# Fitting a nanobody to Ypar27

How do you grip a surface where acidic side chains, exposed backbone and greasy patches lie side by side? Polar groups that give up water need new partners, while nonpolar ones need a close fit. That is the problem posed by this site on Ypar27, a protein from Gammaproteobacteria.

Here is the target: MGRYDGPHFSTENEDVVSIWVATCPLTEIPDEYFEDNHDENDDTPFNQFSSDFGFGYYDHDLVEANRSENSKATSLTELLQPMSYSQSFLAKATQLADSLQIKESSYIFILYNFKYCQKTTGISESKYMRFLGVFPYVRAS

And here is the starting nanobody: DVQLQESGGGLVQAGGSLRLSCAASGSILSLKVIGWWRQAPGKEREFVARIYRDGITELADSVKGRFTISIDSAENTLALQMNRLKPEDTAVYYCFAVSRTLYWGQGTQVTVSS

This is the structural model for those sequences.
Amino acid sequence: MGRYDGPHFSTENEDVVSIWVATCPLTEIPDEYFEDNHDENDDTPFNQFSSDFGFGYYDHDLVEANRSENSKATSLTELLQPMSYSQSFLAKATQLADSLQIKESSYIFILYNFKYCQKTTGISESKYMRFLGVFPYVRAS
Amino acid sequence: DVQLQESGGGLVQAGGSLRLSCAASGSILSLKVIGWWRQAPGKEREFVARIYRDGITELADSVKGRFTISIDSAENTLALQMNRLKPEDTAVYYCFAVSRTLYWGQGTQVTVSS
Repeated sequence: MGRYDGPHFSTENEDVVSIWVATCPLTEIPDEYFEDNHDENDDTPFNQFSSDFGFGYYDHDLVEANRSENSKATSLTELLQPMSYSQSFLAKATQLADSLQIKESSYIFILYNFKYCQKTTGISESKYMRFLGVFPYVRAS
Repeated sequence: DVQLQESGGGLVQAGGSLRLSCAASGSILSLKVIGWWRQAPGKEREFVARIYRDGITELADSVKGRFTISIDSAENTLALQMNRLKPEDTAVYYCFAVSRTLYWGQGTQVTVSS
């Protein structure tokens, strides 16, 4: 088996971000959860995070993550605001999070040009992370 | 992973100019975005300016027309040219960069006297 056999969510022609938020303090997430297995084998998910959410691959160059200070939860606005092109998606992301009663987190993980589909995977949450949503972004906003 | 070091802050009278620099430990061109935030006493940190890997720049409305952001790839530094400074520009200015994660410098004080 020369390649990962599960769903692929990377997209080159659609400027969207997929956003995950931690549901626990960052200190409770294993250090290796987001760390790549630096194995040369492309038949397995990159890391436990991608395995938990039912996909194998993403472009590491298109990852952005942020953490709160001292692992204390802080507002999603504070976590998302420094992210690339956030002006164009911040309001929609925080509005959705508010509707789901997700006011704060200790850690966010964002994949650019990646259109996660929980309908395909059946997965919205792992032990440590919750998928928030997919949001269009604009490079020059 | 990425270490950022600001320089160029100081005391300046209103209407004056300052140029801030930020040196990065790795290649600045490998970063997705690099830029500046600032924090005045008792206020939240606020965005000032950033430049993306593809050359697109963004500036906060409060500094448009007065501040210019640029990269000197030969010196591997980010610069912020601040003109027509006002007392409300008084803050600690932080270099920040995004690669896979966020990196912040230690900050440099800018004080604009009236």

Structures and binding outcomes alike are computer predictions, not measurements. Numbering is sequential along each chain, not an antibody scheme. Every substitution is in the binder, and each mutant is compared with the template, the best design so far.

## CDR2 and CDR3 against the target's loops

We begin with p.Glu58Leu, and honestly, the prediction looks like a large step backward. In CDR2, Glu58 only grazes target Gln87, yet with leucine the nanobody cannot be placed reliably. So slight a contact does not explain the loss.

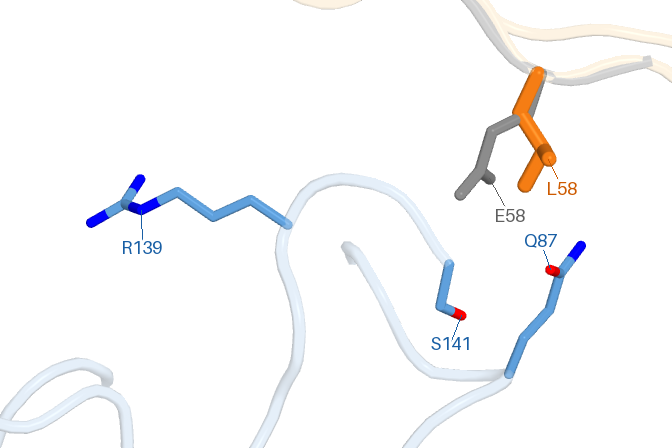
The p.Glu58Leu mutant is overlaid on the earlier design near target Gln87, Arg139 and Ser141, with the old side chain gray, the new one orange and target residues blue. These views use one predicted model apiece and draw its polar contacts as dashes; some don't hold up in repeat predictions, and the text doesn't count them.

Computed against the template, p.Ile56Trp + p.Arg100Tyr is strongly negative for binding. In CDR2, Ile56 rests on target Ala140. In CDR3, Arg100 hydrogen-bonds to the backbone of target Phe34, lies against Val63 and pairs backbones with Ala65. The mutant has no dependable binding geometry; either aromatic ring may fit poorly.

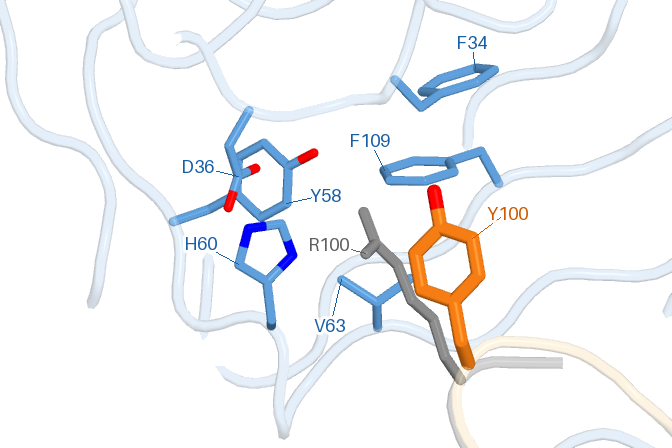
The p.Arg100Tyr substitution is shown with target Phe34, Val63 and Phe109.

For p.Tyr52Trp + p.Arg100Met, predicted affinity is sharply down. CDR2's Tyr52 lies against target Ser84 and Tyr85, hydrogen-bonding to the latter's backbone. Again, no trustworthy complex emerges. Losing the tyrosine hydroxyl or the arginine's charged tip could be responsible, and the starting design remains our template.

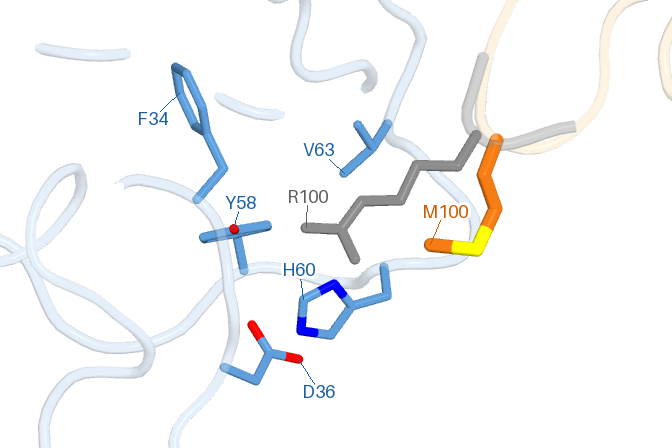
The p.Arg100Met substitution is shown with target Phe34, His60 and Val63.

## CDR1 and CDR3 along loop and strand

When p.Val33Gln is modeled, the complex is greatly stabilized. In CDR1, Val33 hardly reaches target Ser84, whereas glutamine hydrogen-bonds to that serine and to the backbone of target Pro82. A longer, polar side chain apparently satisfies loop groups that valine cannot. Although binder Arg100 loses its bond to target Phe34, this mutant becomes the template.

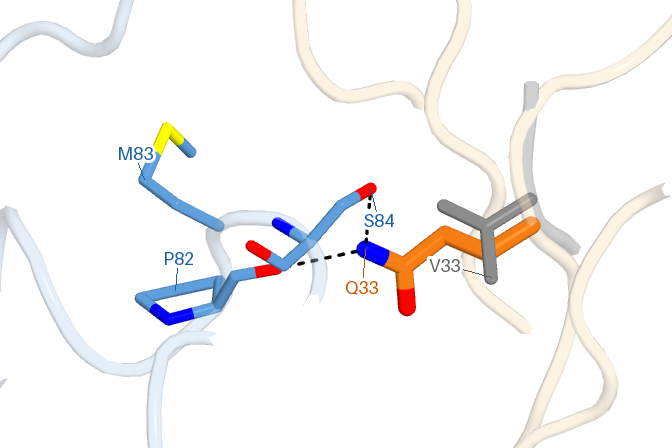
The p.Val33Gln substitution is shown with target Pro82, Met83 and Ser84.

Now p.Val98Ile + p.Ser99Lys, in CDR3, which honestly looks like an improvement in predicted binding. Ile98 keeps valine's contact with target Glu64 and also reaches Met83. Ser99 only brushes target Val63 and Glu64, and Lys99 just Val63. Extra nonpolar packing is a plausible cause, though neither substitution is tested alone. We carry both forward.

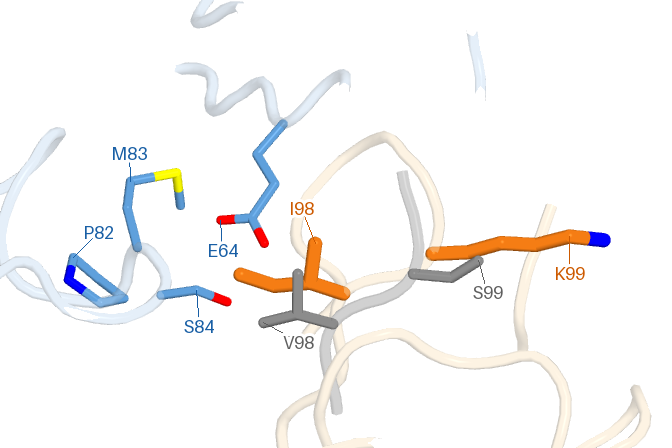
The p.Val98Ile + p.Ser99Lys pair is shown with target Glu64 and Met83.

Further along CDR3, p.Thr101Glu + p.Leu102Ala computes as positive for binding. Thr101 skims target Ala65 and Arg67, while Glu101 lies against target Tyr107 and hydrogen-bonds to it. Ala102 gives up leucine's packing with target Pro82 and Met83, but keeps the backbone bond to Ala65 and the contact with Asn66. Binder Phe96 now settles onto target Pro82, perhaps using the vacated room. Both substitutions join the template.

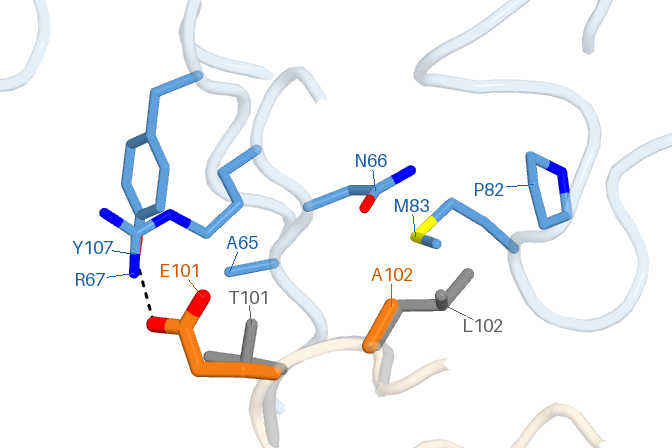
The p.Thr101Glu + p.Leu102Ala pair is shown with target Ala65, Asn66, Pro82 and Tyr107.

Back in CDR1, p.Gln33Ser sends predicted affinity down. Both glutamine hydrogen bonds, to target Pro82 and Ser84, disappear, leaving a faint touch on Ser84. Elsewhere, binder Glu101 trades packing on target Tyr107 for Ala65, and CDR2 loses some contact with the target's tail. Polarity alone seems insufficient without reach, so Gln33 stays.

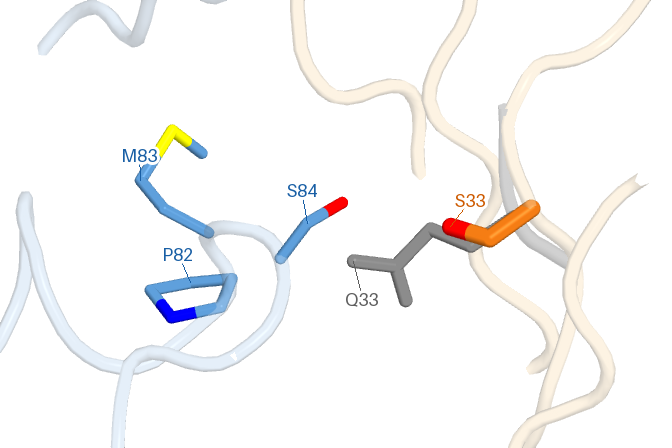
The p.Gln33Ser substitution is shown with target Pro82, Met83 and Ser84.

When p.Glu101Phe + p.Ala102Val is modeled, the complex is destabilized. Phenylalanine spreads over target Ala65, Arg67 and Tyr107 but lacks glutamate's hydrogen bond. Valine keeps alanine's contacts, while binder Phe96 leaves target Pro82. Added bulk at either position may disturb the fit along the strand. We keep the template.

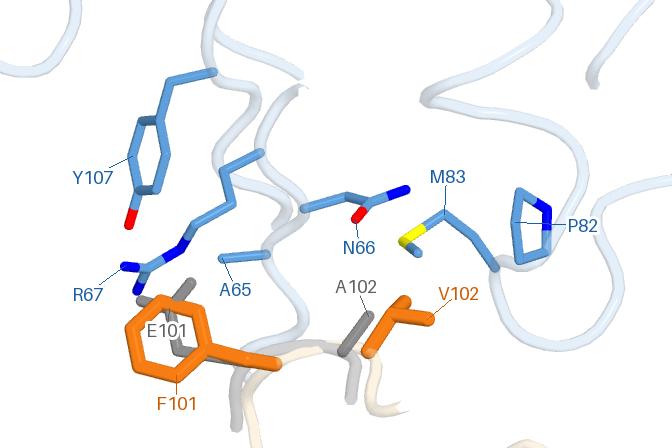
The p.Glu101Phe + p.Ala102Val pair is shown with target Ala65, Arg67, Pro82 and Tyr107.

## Charged side chains across the binding loops

Honestly, the CDR2 mutant p.Arg50Lys + p.Glu58Asp looks like a wash in the prediction. Arg50's hydrogen bond to the backbone of target Pro82 gives way to glancing contact with Pro82 and Met83. The shorter Asp58 loses glutamate's packing on target Ala140. These contacts seem dispensable, at least with both charges preserved. The template stands.

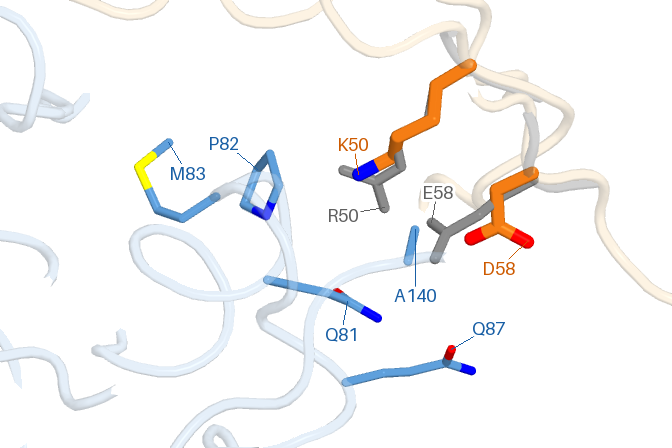
The p.Arg50Lys + p.Glu58Asp pair is shown with target Pro82, Met83 and Ala140.

Computed against the template, p.Lys32Asn + p.Ala102Leu is negative for binding. CDR1's Lys32 hydrogen-bonds to the backbones of target Asp61 and Val63 and lies against Asp61 and Glu64. Asparagine keeps the Val63 bond and adds one to Glu64, but loses the Asp61 bond and the positive charge. Leu102 reaches target Pro82 while losing alanine's hold on Ala65 and Asn66, and CDR2 contacts with the target's tail shift. Either substitution could be responsible, and neither is kept.

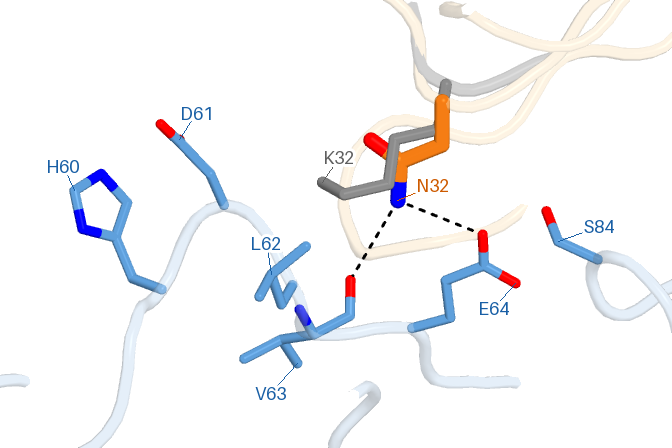
The p.Lys32Asn substitution is shown with target Asp61, Val63 and Glu64.

With p.Lys32Trp + p.Phe96Trp, predicted affinity is far down. Trp32 still meets target Asp61 and Glu64 and bonds to the Val63 backbone, but no longer to Asp61's. Binder Arg53 exchanges its salt bridge with target Asp61 for a backbone hydrogen bond. In CDR3, Trp96 covers target Pro82 as phenylalanine does. The acidic patch may prefer a cation, though the larger ring at 96 could also contribute. The template is unchanged.

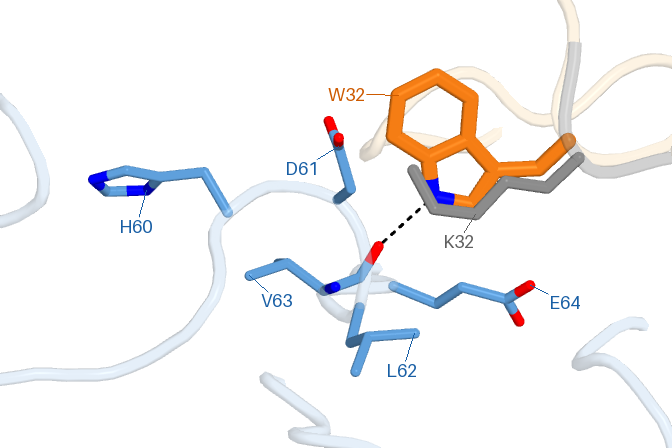
The p.Lys32Trp substitution is shown with target Asp61, Val63 and Glu64.

When p.Phe96Pro + p.Arg100Asp is modeled, the complex is severely destabilized. Pro96 loses phenylalanine's contact with target Pro82. Asp100 retains the backbone pairing with target Ala65, but forfeits arginine's packing on Val63 and the salt bridge it makes with Glu35 in this template. Binder Glu101 also lets go of target Tyr107. Charge repulsion and a proline-distorted backbone are both plausible, and we keep neither substitution.

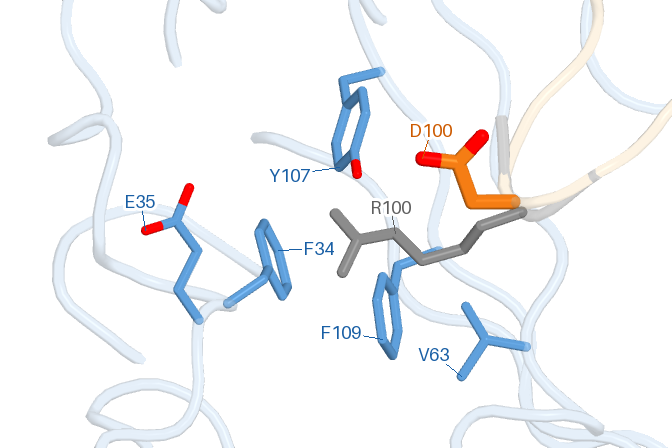
The p.Arg100Asp substitution is shown with target Glu35, Val63 and Tyr107.

## CDR3 beside target Ala65 and Tyr107

Take p.Glu101Met: honestly, predicted binding looks about the same. The hydrogen bond to target Tyr107 goes, and methionine lies across target Ala65, Asn66, Arg67 and Tyr107. Flexible packing apparently compensates, so losing that bond is unlikely to be the whole explanation for the earlier phenylalanine mutant. Glu101 stays.

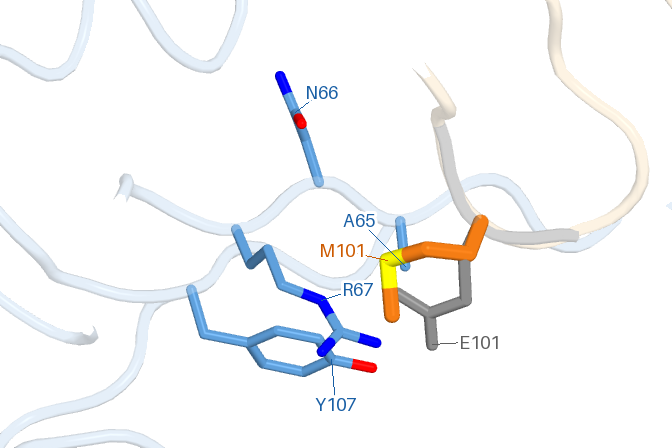
The p.Glu101Met substitution is shown with target Ala65, Asn66, Arg67 and Tyr107.

Computed against the template, p.Arg53Lys + p.Ala102Ser is flat for binding. In CDR2, Lys53 loses arginine's salt bridge to target Asp61 and finds no lasting partner. Ser102 preserves alanine's contacts and adds a hydrogen bond to the backbone of target Ala65. The changes may cancel, or each may matter little. The template stands.

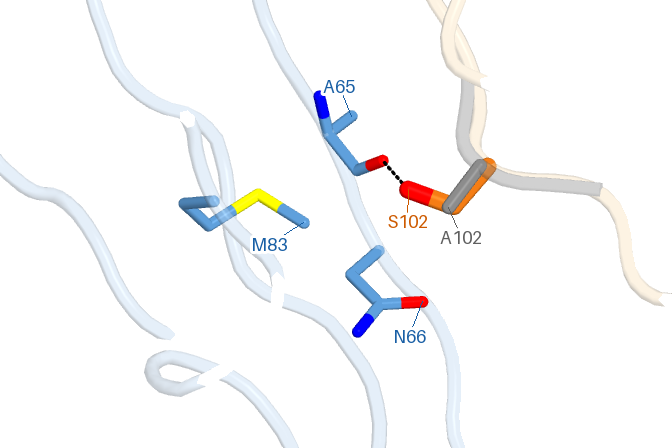
The p.Ala102Ser substitution is shown with target Ala65, Asn66 and Met83.

For p.Gln33Met + p.Glu101Phe, predicted affinity falls steeply. Methionine has glutamine's reach without its amide, so the hydrogen bonds to target Pro82 and Ser84 fade to light contact. Phe101 rests on target Ala65 and loses Tyr107. Both anchors appear weakened, though we cannot divide the cost between them. Neither substitution is adopted.

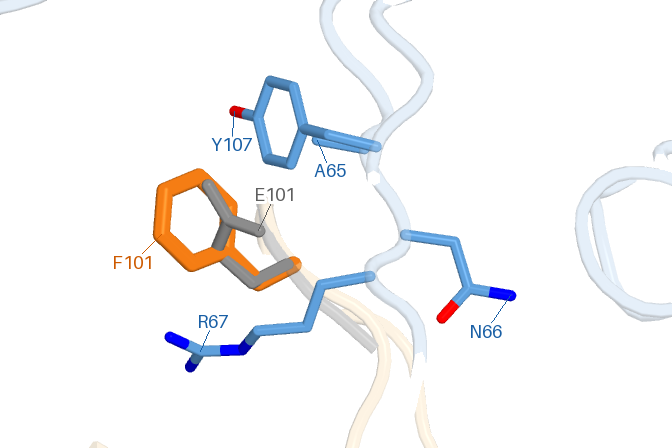
The p.Glu101Phe substitution is shown with target Ala65, Asn66, Arg67 and Tyr107.

## The whole interface

The best design carries p.Val33Gln + p.Val98Ile + p.Ser99Lys + p.Thr101Glu + p.Leu102Ala. Its interface is modeled with confidence, and it is predicted to bind far better than the start.

Here is its sequence: DVQLQESGGGLVQAGGSLRLSCAASGSILSLKQIGWWRQAPGKEREFVARIYRDGITELADSVKGRFTISIDSAENTLALQMNRLKPEDTAVYYCFAIKREAYWGQGTQVTVSS

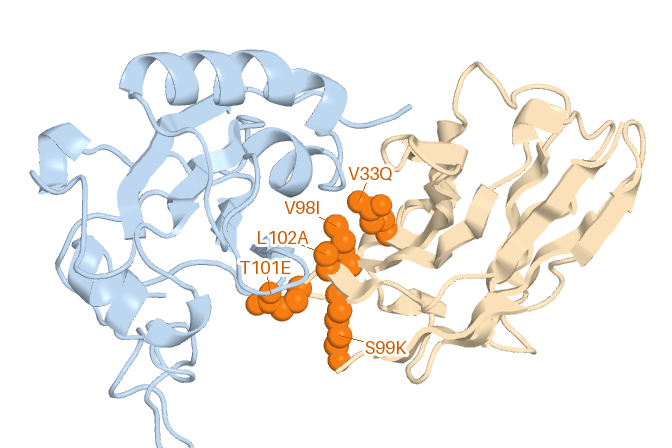
The whole final complex shows the target in pale blue and the binder in pale orange, with side chains that differ from the start as orange spheres.

So what does Ypar27 want? Most clearly, the predictions favor glutamine at binder position 33, long and polar enough to hydrogen-bond with target Pro82 and Ser84. With evidence only from paired substitutions, they also favor binder Lys32 and Arg100 facing the target's acids, Phe96 and Ile98 covering target Pro82 and Met83, and binder Tyr52 against target Ser84 and Tyr85.

Along the target's strand, they favor a small residue at binder position 102, alanine or serine, pairing backbones with target Ala65. Position 101 accepts flexible glutamate or methionine, and lysine seems tolerable at 50 and 53.

They argue against serine at 33 and leucine at 58. Less directly, they warn against methionine at 33, proline or tryptophan at 96, phenylalanine at 101, bulk at 102, and giving up the positive charge at 32 or 100.